Tuning a helical minibinder against RecX

The binder in this study covered a mostly helical surface of the bacterial regulatory protein RecX, where acidic and basic side chains lay among nonpolar ones. The binder, an 85-residue miniprotein, faced that surface with its third and fourth helices.

Target sequence: MEMVMARKNVGKSGETGERSVDHDMMLQSRSENNDQEKFAEYVKAHGAESQFLTLEDERHLLRAAVARFDISFDEARWLASGILLESGVALESDLDSKIEGVLQRFAKTGKKVTKAEFEDAVAIYRIWAKKGIGNLQVREKLKRIIENNPWKVGRSRYLRSRRWFRKIDSD

Starting binder sequence: MNEDDELAIRILREFREEYRKFRRNGKPDEEPFKELIARLKEILENSDSLSSALRNHLEIALDLDDDGDLELVFVVIERFLDRLA

The predicted pose of the binder on its target:
Amino acid sequence: MEMVMARKNVGKSGETGERSVDHDMMLQSRSENNDQEKFAEYVKAHGAESQFLTLEDERHLLRAAVARFDISFDEARWLASGILLESGVALESDLDSKIEGVLQRFAKTGKKVTKAEFEDAVAIYRIWAKKGIGNLQVREKLKRIIENNPWKVGRSRYLRSRRWFRKIDSD
Amino acid sequence: MNEDDELAIRILREFREEYRKFRRNGKPDEEPFKELIARLKEILENSDSLSSALRNHLEIALDLDDDGDLELVFVVIERFLDRLA
């Protein structure tokens, strides 16, 4: 009954086919914009509650984008990053990339990060992250970043050893 | 320590003093910092003899200044100068 009938007055309808395609594209375009707007409101409500968003929190936002809002990971990352930056929220994923660049610059000449340079990177990261991450957690993070790169660490000035670095995650 | 290092370090000490005044006074006049940063950029661009440690710290501080984060520039500078004392 329903698909019948009333509307098929239009068997003349190469034009109808074109309008159907255009209409479907319009609806799809509106649906995609609506999903992006809904995701943006979700990010504002759930992602901007603190000044620092962890990797796990970001992962949760991106999973919601795919599962609930029919948005690709790339679209969601782009939208969330923009909204969170405007809100003054620091993203752990972004800060991890930026601090790797700082460590790379320290390691540029000798492929080595000294203890003093490591401590500088810790201070920078903690300020970037505001109150969102503790001193030990930053040290453990930077240790892992260094270990994942072809960089060495310098010996302690007084102990002449790399013990300062090896002990970082002693808990 | 060479002449270019000594000049850069004097400018960094001036930056530290200006930032301490800025913090005490509460109202920012950023023009003194712009002048000091410009002098450091000139040294970085024109010197062949800067020590590697100083060059690397200047580059990081200048990158942080491009981001507009004056507090971080001060932190990097103060920590570097403390190690020289």
């Amino acid at each position: 009954m329903e698909m019948v009938m009333a509307r098929k007055n239009v068997g003349k309808s190469g034009e109808t086919g074109e309008r159907s395609v255009d209409h479907d594209m319009m609806l799809q375009s509106r649906s995609e914009n609506n999903d992006q707007e809904k995701f943006a409101e979700y990010v504002k409500a759930h992602g901007a509650e603190s000044q620092f968003l962890t990797l796990e929190d970001e992962r949760h936002l991106l999973r919601a984008a795919v599962a609930r809002f029919d948005i690709s990971f790339d679209e969601a990352r782009w939208l969330a990053s923009g909204i969170l930056l405007e809100s003054g929220v620091a993203l752990e994923s972004d800060l991890d990339s930026k601090i790797e660049g700082v460590l790379q610059r320290f390691a540029k000449t000798g492929k080595k990060v000294t203890k003093a340079e490591f401590e500088d990177a810790v201070a920078i990261y903690r300020i970037w992250a505001k109150k969102g991450i503790g001193n030990l957690q930053v040290r453990e993070k930077l240790k892992r970043i260094i270990e994942n790169n072809p960089w060495k660490v310098g010996r302690s000035r007084y102990l002449r050893s790399r013990r300062w670095f090896r002990k970082i995650d002693s808990d | 320590m060479n002449e270019d290092d000594e000049l850069a370090i004097r400018i960094l000490r001036e930056f530290r003093e200006e930032y301490r005044k800025f913090r005490r006074n509460g109202k920012p006049d950023e023009e003194p910092f712009k002048e000091l940063i410009a002098r450091l950029k000139e040294i970085l661009e024109n010197s062949d003899s800067l020590s590697s440690a100083l060059r690397n710290h200047l580059e990081i501080a200048l990158d942080l200044d491009d981001d507009g984060d004056l507090e971080l520039v001060f932190v990097v500078i103060e920590r570097f100068l403390d190690r020289l004392a």

All structures and binding effects described here were computed, not measured. Each trial mutated the best design so far and was compared with it.

Trial 1. Arg83Tyr changed a residue near the end of the binder's helix 4, where arginine rested on the target's Ala116 and formed a salt bridge with its Asp120. The variant was predicted to bind worse and was dropped. No reliable placement on the target emerged, so the tyrosine's contacts were unknown. A neutral ring cannot form a salt bridge, which may explain the loss.

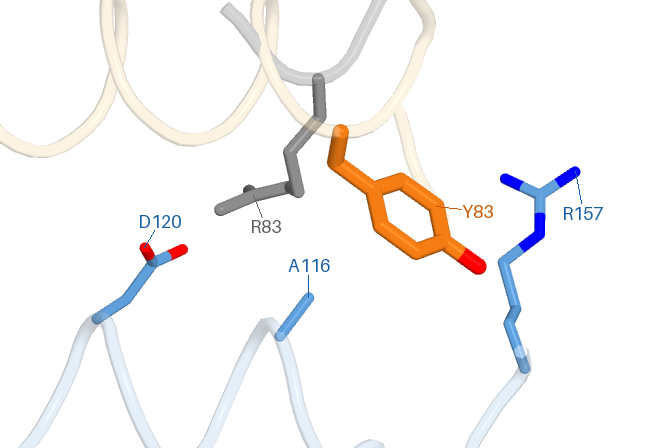
Arg83Tyr near the target's Ala116, Asp120 and Arg157, with the old side chain in gray, the new one in orange and target residues in blue. In every panel, a dashed line is a polar contact in that particular model; the text goes by what most predictions agree on, which may be fewer bonds.

Trial 2. His57Tyr replaced a helix 3 histidine that lay against the target's Phe106 and hydrogen-bonded to its Asp120. The mutation was expected to strengthen binding greatly, and it was carried forward. Tyrosine kept both interactions and also reached the target's Glu117. Elsewhere, the binder's Ser52 met the target's Thr109, while the binder's Arg79 left the target's Glu119. The longer side chain probably filled the site better while still offering a hydrogen bond donor to the carboxylate.

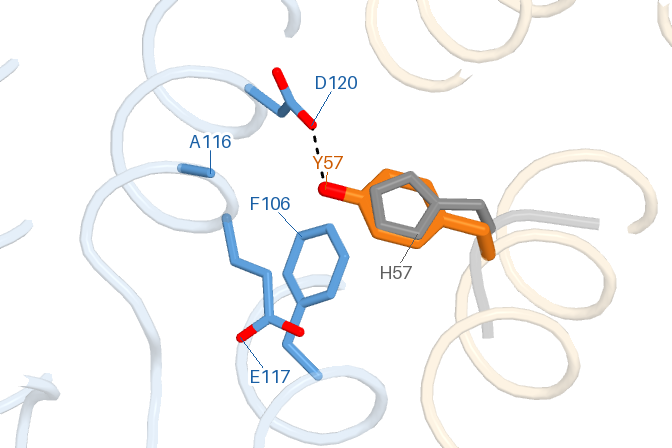
His57Tyr with the target's Phe106, Ala116, Glu117 and Asp120.

Trial 3. Asp63Asn removed the charge from a helix 3 residue that formed a salt bridge with the target's Arg105. With this mutation, the complex was predicted to be far less stable, so the aspartate stayed. Asparagine found no lasting partner, and the binder's Ser52 and Tyr57 lost touch with the target's Thr109 and Glu117, respectively. Since the two side chains are nearly the same size, the missing negative charge was the likely cause.

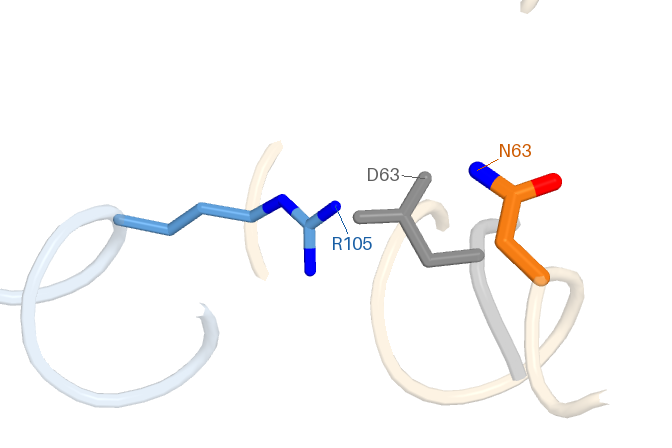
Asp63Asn with the target's Arg105.

Trial 4. Glu59Gly stripped away a helix 3 side chain that leaned on the target's Arg105 and formed salt bridges with both Arg105 and Lys108. Relative to the best design so far, it seemed to leave modelled complex formation about the same, and it was not adopted. Glycine only grazed Arg105. The lost bridges apparently contributed little, as is common when charged pairs must compete with surrounding water.

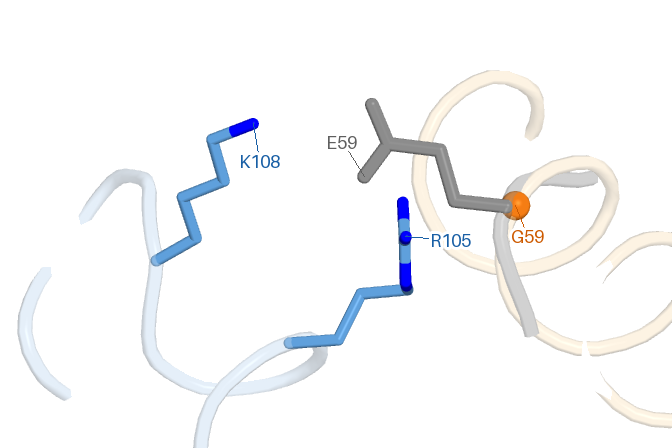
Glu59Gly with the target's Arg105 and Lys108.

Trial 5. Asp67Glu and Val75Ile came together. The binder's Asp67, on helix 3, formed a salt bridge with the target's Lys98, and its Val75, on helix 4, sat against the target's Ile127. The double variant was a predicted weaker binder and was discarded. Glutamate kept the bridge and isoleucine still touched Ile127, so the contacts did not explain the result. Each side chain grew by one carbon, but neither was tested alone, and neither could be singled out.

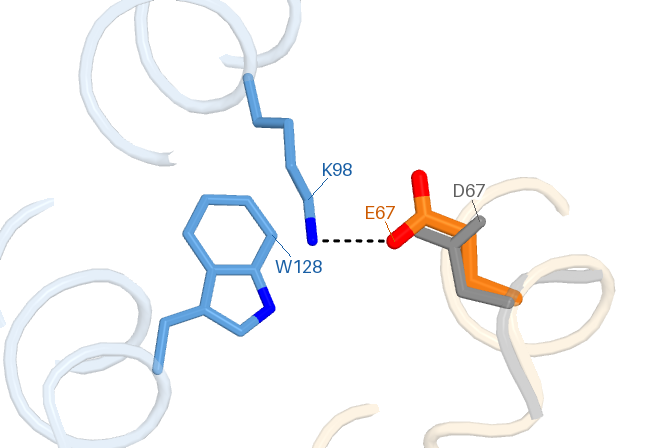
Asp67Glu with the target's Lys98 and Trp128.

Trial 6. Arg79Tyr altered a helix 4 arginine that lay along the target's Asp120 and Ala123 and formed a salt bridge with Asp120. The calculation suggested weaker binding, and the mutation was set aside. Tyrosine hydrogen-bonded to Asp120 and touched Asp120, Ala123 and Ile124, but the binder shifted on the target. Its Leu64 and Leu72 reached the target's Lys98, and the Leu72 backbone hydrogen-bonded to the target's Trp128. Meanwhile, its Tyr57 came away from the target's Phe106 and Glu117, and its Ser52 from Thr109. The new contacts apparently did not repay the loss of the charge pair and the disturbance along helix 3.

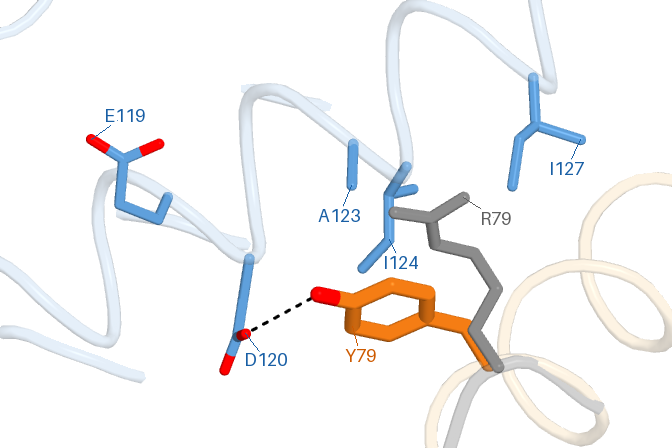
Arg79Tyr with the target's Glu119, Asp120, Ala123, Ile124 and Ile127, the old binder laid onto the new pose.

Trial 7. Leu72Met changed a helix 4 leucine that nestled against the target's Ile124, Ile127 and Trp128. Once the binder acquired it, the computed complex was more stable, and this became the best design so far. Methionine stayed on Trp128 but exchanged the isoleucines for the target's Lys98, and a backbone hydrogen bond to Trp128 appeared. A flexible, unbranched side chain may have fitted more easily between the tryptophan ring and the hydrocarbon stem of the lysine.

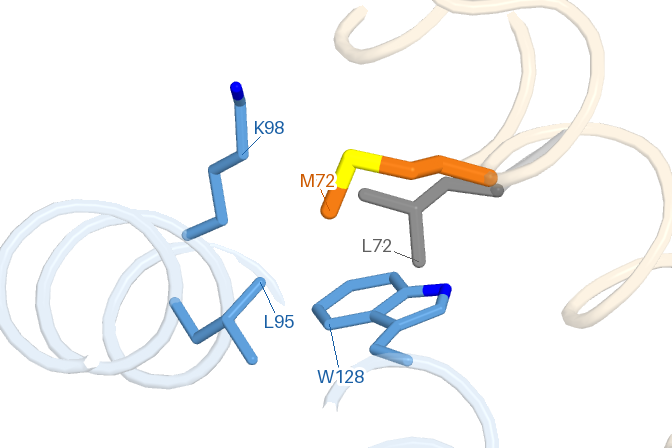
Leu72Met with the target's Leu95, Lys98 and Trp128, the old binder laid onto the new pose.

Trial 8. Leu44Ala shortened a residue on the binder's helix 2 that had no persistent contact with the target. It appeared to leave predicted complex formation essentially unaffected, and the leucine was retained. Alanine did not engage the target either, so the position presumably lay too far from the interface to matter.

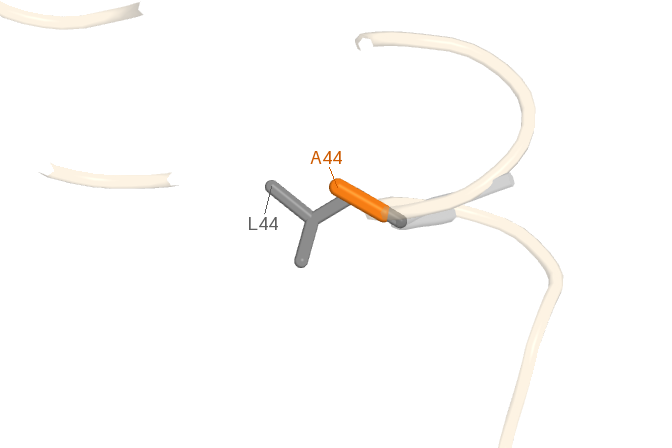
Leu44Ala, with no target residue close enough to be drawn.

Trial 9. Glu59Val put a branched, nonpolar residue in place of the glutamate that paired with the target's Arg105 and Lys108. The variant showed no clear gain or loss in predicted binding and was not kept. Valine still rested on Arg105. That arginine gained a hydrogen bond from the binder's Asn56 and lost its salt bridge to the binder's Asp63. These changes may have offset each other, which suggested that the cost of Asp63Asn involved more than that particular bridge.

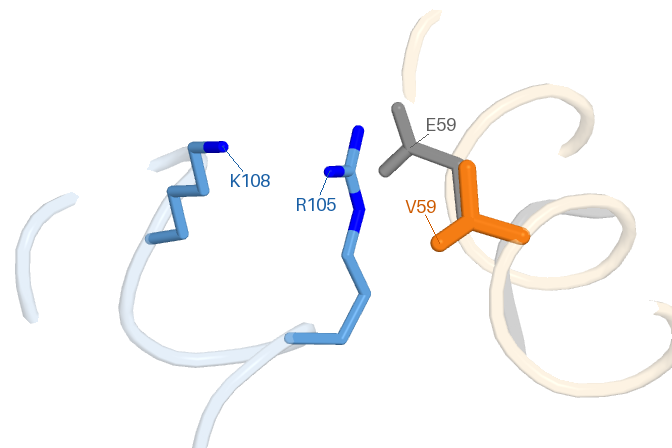
Glu59Val with the target's Arg105 and Lys108.

Trial 10. Tyr57Phe removed only the hydroxyl from the binder's tyrosine, which contacted the target's Phe106 and Asp120 and hydrogen-bonded to the latter. The mutation was expected to weaken binding severely and was rejected. The variant could not be placed on the target with confidence, so no new contacts could be read. Histidine and tyrosine had both bonded to Asp120, whereas phenylalanine cannot, pointing to a need for a polar group on the ring.

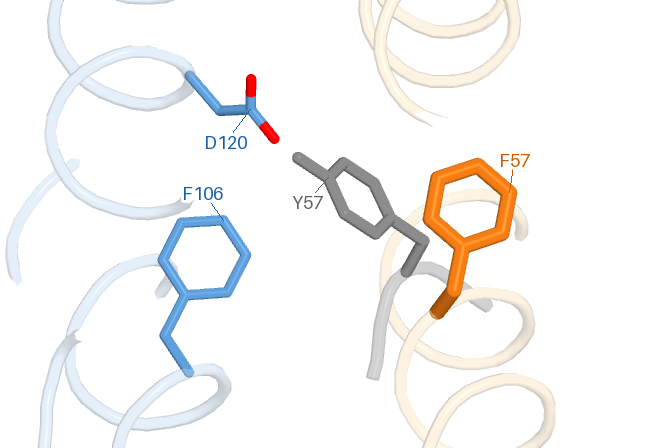
Tyr57Phe with the target's Phe106 and Asp120.

Trial 11. Glu59Lys reversed the charge of the binder residue that bridged to the target's Arg105 and Lys108. With lysine there, the complex was modelled as about as stable as before, and the glutamate remained. The lysine lay against Arg105, bringing positive charges close together. Given that glycine and valine were tolerated too, this position probably had enough room and access to water to accommodate very different side chains.

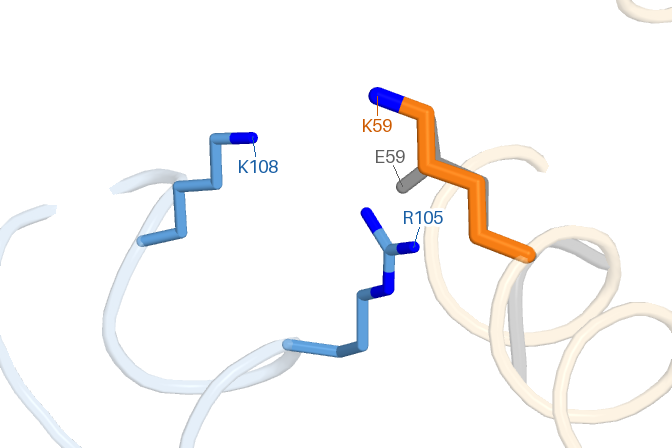
Glu59Lys with the target's Arg105 and Lys108.

Trial 12. Arg79Asp reversed a charge on the binder's helix 4. The arginine now touched the target's Asp120, Ala123 and Ile124 and kept its salt bridge to Asp120. Against the best design so far, the mutation strongly disfavored complex formation in the prediction, and it was dropped. Aspartate touched Ile124 but placed its negative charge near Asp120. The binder's Arg83 settled against Asp120, and its Glu59 lost the bridge to the target's Lys108. Tyrosine had removed an attraction here, and aspartate probably added repulsion as well.

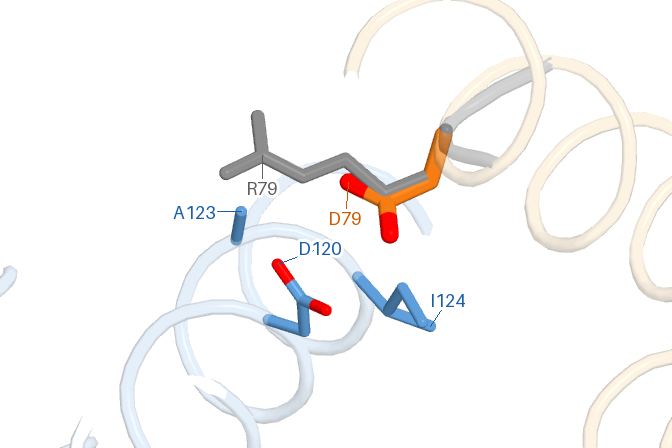
Arg79Asp with the target's Asp120, Ala123 and Ile124, the old binder laid onto the new pose.

Trial 13. Met72Trp enlarged the binder residue that lay against the target's Lys98 and Trp128 and made a backbone hydrogen bond to Trp128. This variant was predicted to bind less well, so methionine stayed. Tryptophan touched both residues and also the target's Leu95, but the hydrogen bond was gone. The rigid ring may have held the backbone away from its partner, costing more than the extra contact supplied.

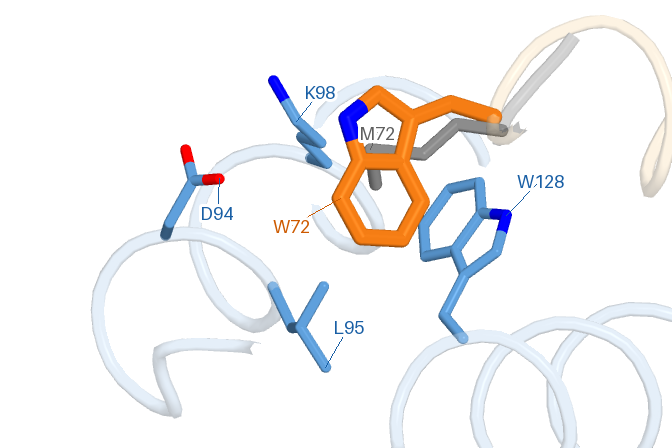
Met72Trp with the target's Asp94, Leu95, Lys98 and Trp128.

Trial 14. Ser52Asp and Tyr57His were combined on the binder's helix 3. The serine only brushed the target's Thr109, while the tyrosine lay against its Phe106 and Asp120 and hydrogen-bonded to Asp120. The pair was expected to weaken binding greatly, and neither mutation was kept. Aspartate likewise just skimmed Thr109, and histidine retained the Phe106 contact and the hydrogen bond. Farther off, the binder's Leu64 left the target's Trp128, and its Val76 left Ile124. The return to histidine was the likelier cause, given trial 2, although this trial could not separate the two mutations.

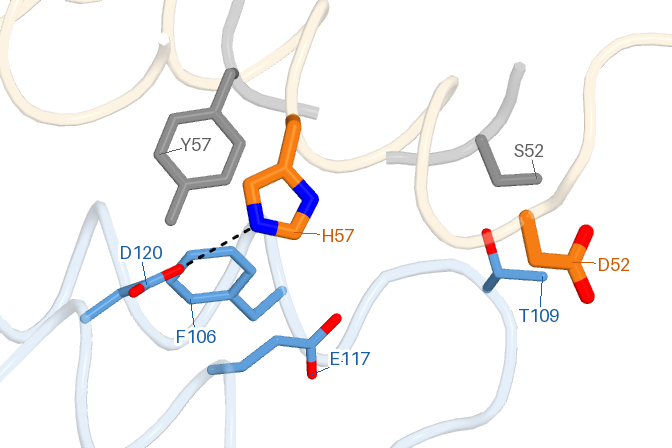
Tyr57His and Ser52Asp with the target's Phe106, Thr109, Glu117 and Asp120.

Trial 15. Ser52Asp was paired with Ile60Ala, also on helix 3. The binder's Ser52 made only glancing contact with the target's Thr109, and its Ile60 pressed on the target's Val102, Arg105 and Phe106. With both mutations, the complex was predicted to be more stable, and both were carried forward. Aspartate now sat against Thr109, while alanine kept Val102 and Arg105 but gave up Phe106. A smaller residue at position 60 may have let the helix settle closer, or the aspartate may have helped. Neither was tried alone, so the gain belonged to the pair.

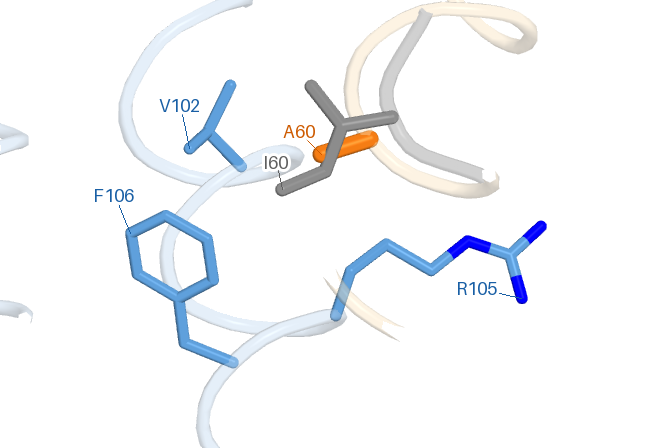
Ile60Ala with the target's Val102, Arg105 and Phe106.

Trial 16. Met72Ile introduced a branch next to the backbone where the binder's methionine touched the target's Lys98 and Trp128, with a backbone hydrogen bond to Trp128. In the model, it seemed to disfavor complex formation sharply, and it was discarded. Isoleucine sat on the target's Ile124, Ile127 and Trp128, as leucine once had, without the hydrogen bond. The binder's Ala60 moved from the target's Val102 to Phe106, its Asn56 left Arg105, and its Leu64 left Lys98. Branching here probably changed how both helices were seated.

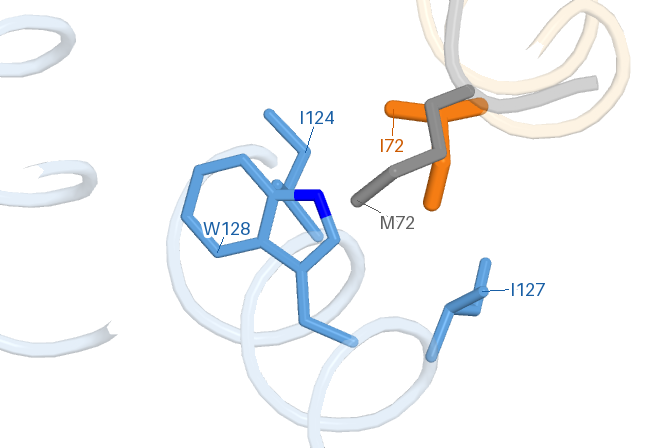
Met72Ile with the target's Ile124, Ile127 and Trp128, the old binder laid onto the new pose.

Trial 17. Arg55Lys exchanged one basic residue for another on the binder's helix 3, where arginine scarcely reached the target's Lys108. The variant brought no evident gain or loss in computed binding, and the arginine was retained. The new lysine placed its charge near Lys108, but the swap preserved the charge at a marginal contact, which probably explained the small effect.

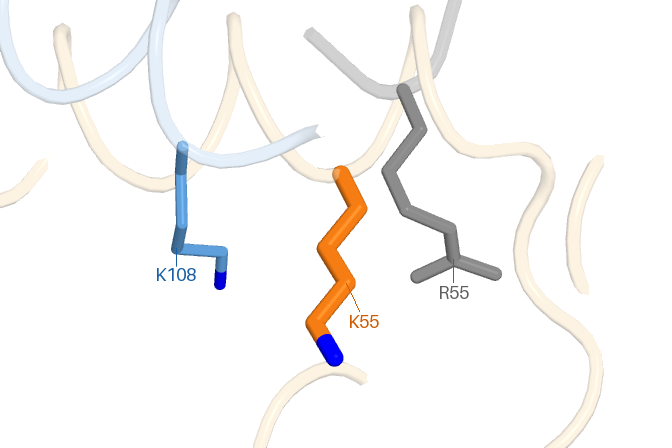
Arg55Lys with the target's Lys108.

The best design overall came from trial 15 and carried Ser52Asp, His57Tyr, Ile60Ala and Leu72Met. It was predicted to bind far better than the starting design, with a confidently modelled interface.

Final binder sequence: MNEDDELAIRILREFREEYRKFRRNGKPDEEPFKELIARLKEILENSDSLSDALRNYLEAALDLDDDGDLEMVFVVIERFLDRLA

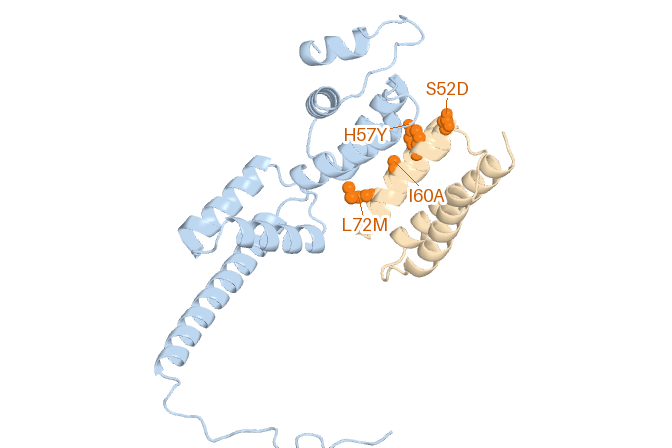
The whole final complex, with the target in pale blue, the binder in pale orange and the side chains that differ from the start as orange spheres.

The predictions favored a binder that surrounded the target's Asp120 with hydrogen bond donors and positive charge. Binder position 57 did best as tyrosine, with its ring on the target's Phe106 and its hydroxyl available to Asp120. Positions 79 and 83 favored arginine over the replacements tried. Near the target's Arg105, the binder's Asp63 appeared to need its negative charge. At position 72, flexible methionine suited the target's Lys98 and Trp128 best, flanked by the binder's nonpolar Leu64, Val75 and Val76. Asp52 and Ala60 were favored as a pair, and the binder's Asp67 and Glu71 met the target's Lys98 and Lys130, though their separate contributions were untested.

The predictions argued against removing the donor at binder position 57, neutralizing position 63, replacing the positive charge at 79 or 83, placing a bulky or branched residue at 72, or enlarging 67 and 75 together. They were indifferent to the changes tried at 44, 55 and even 59, whose salt bridges added little to modelled binding.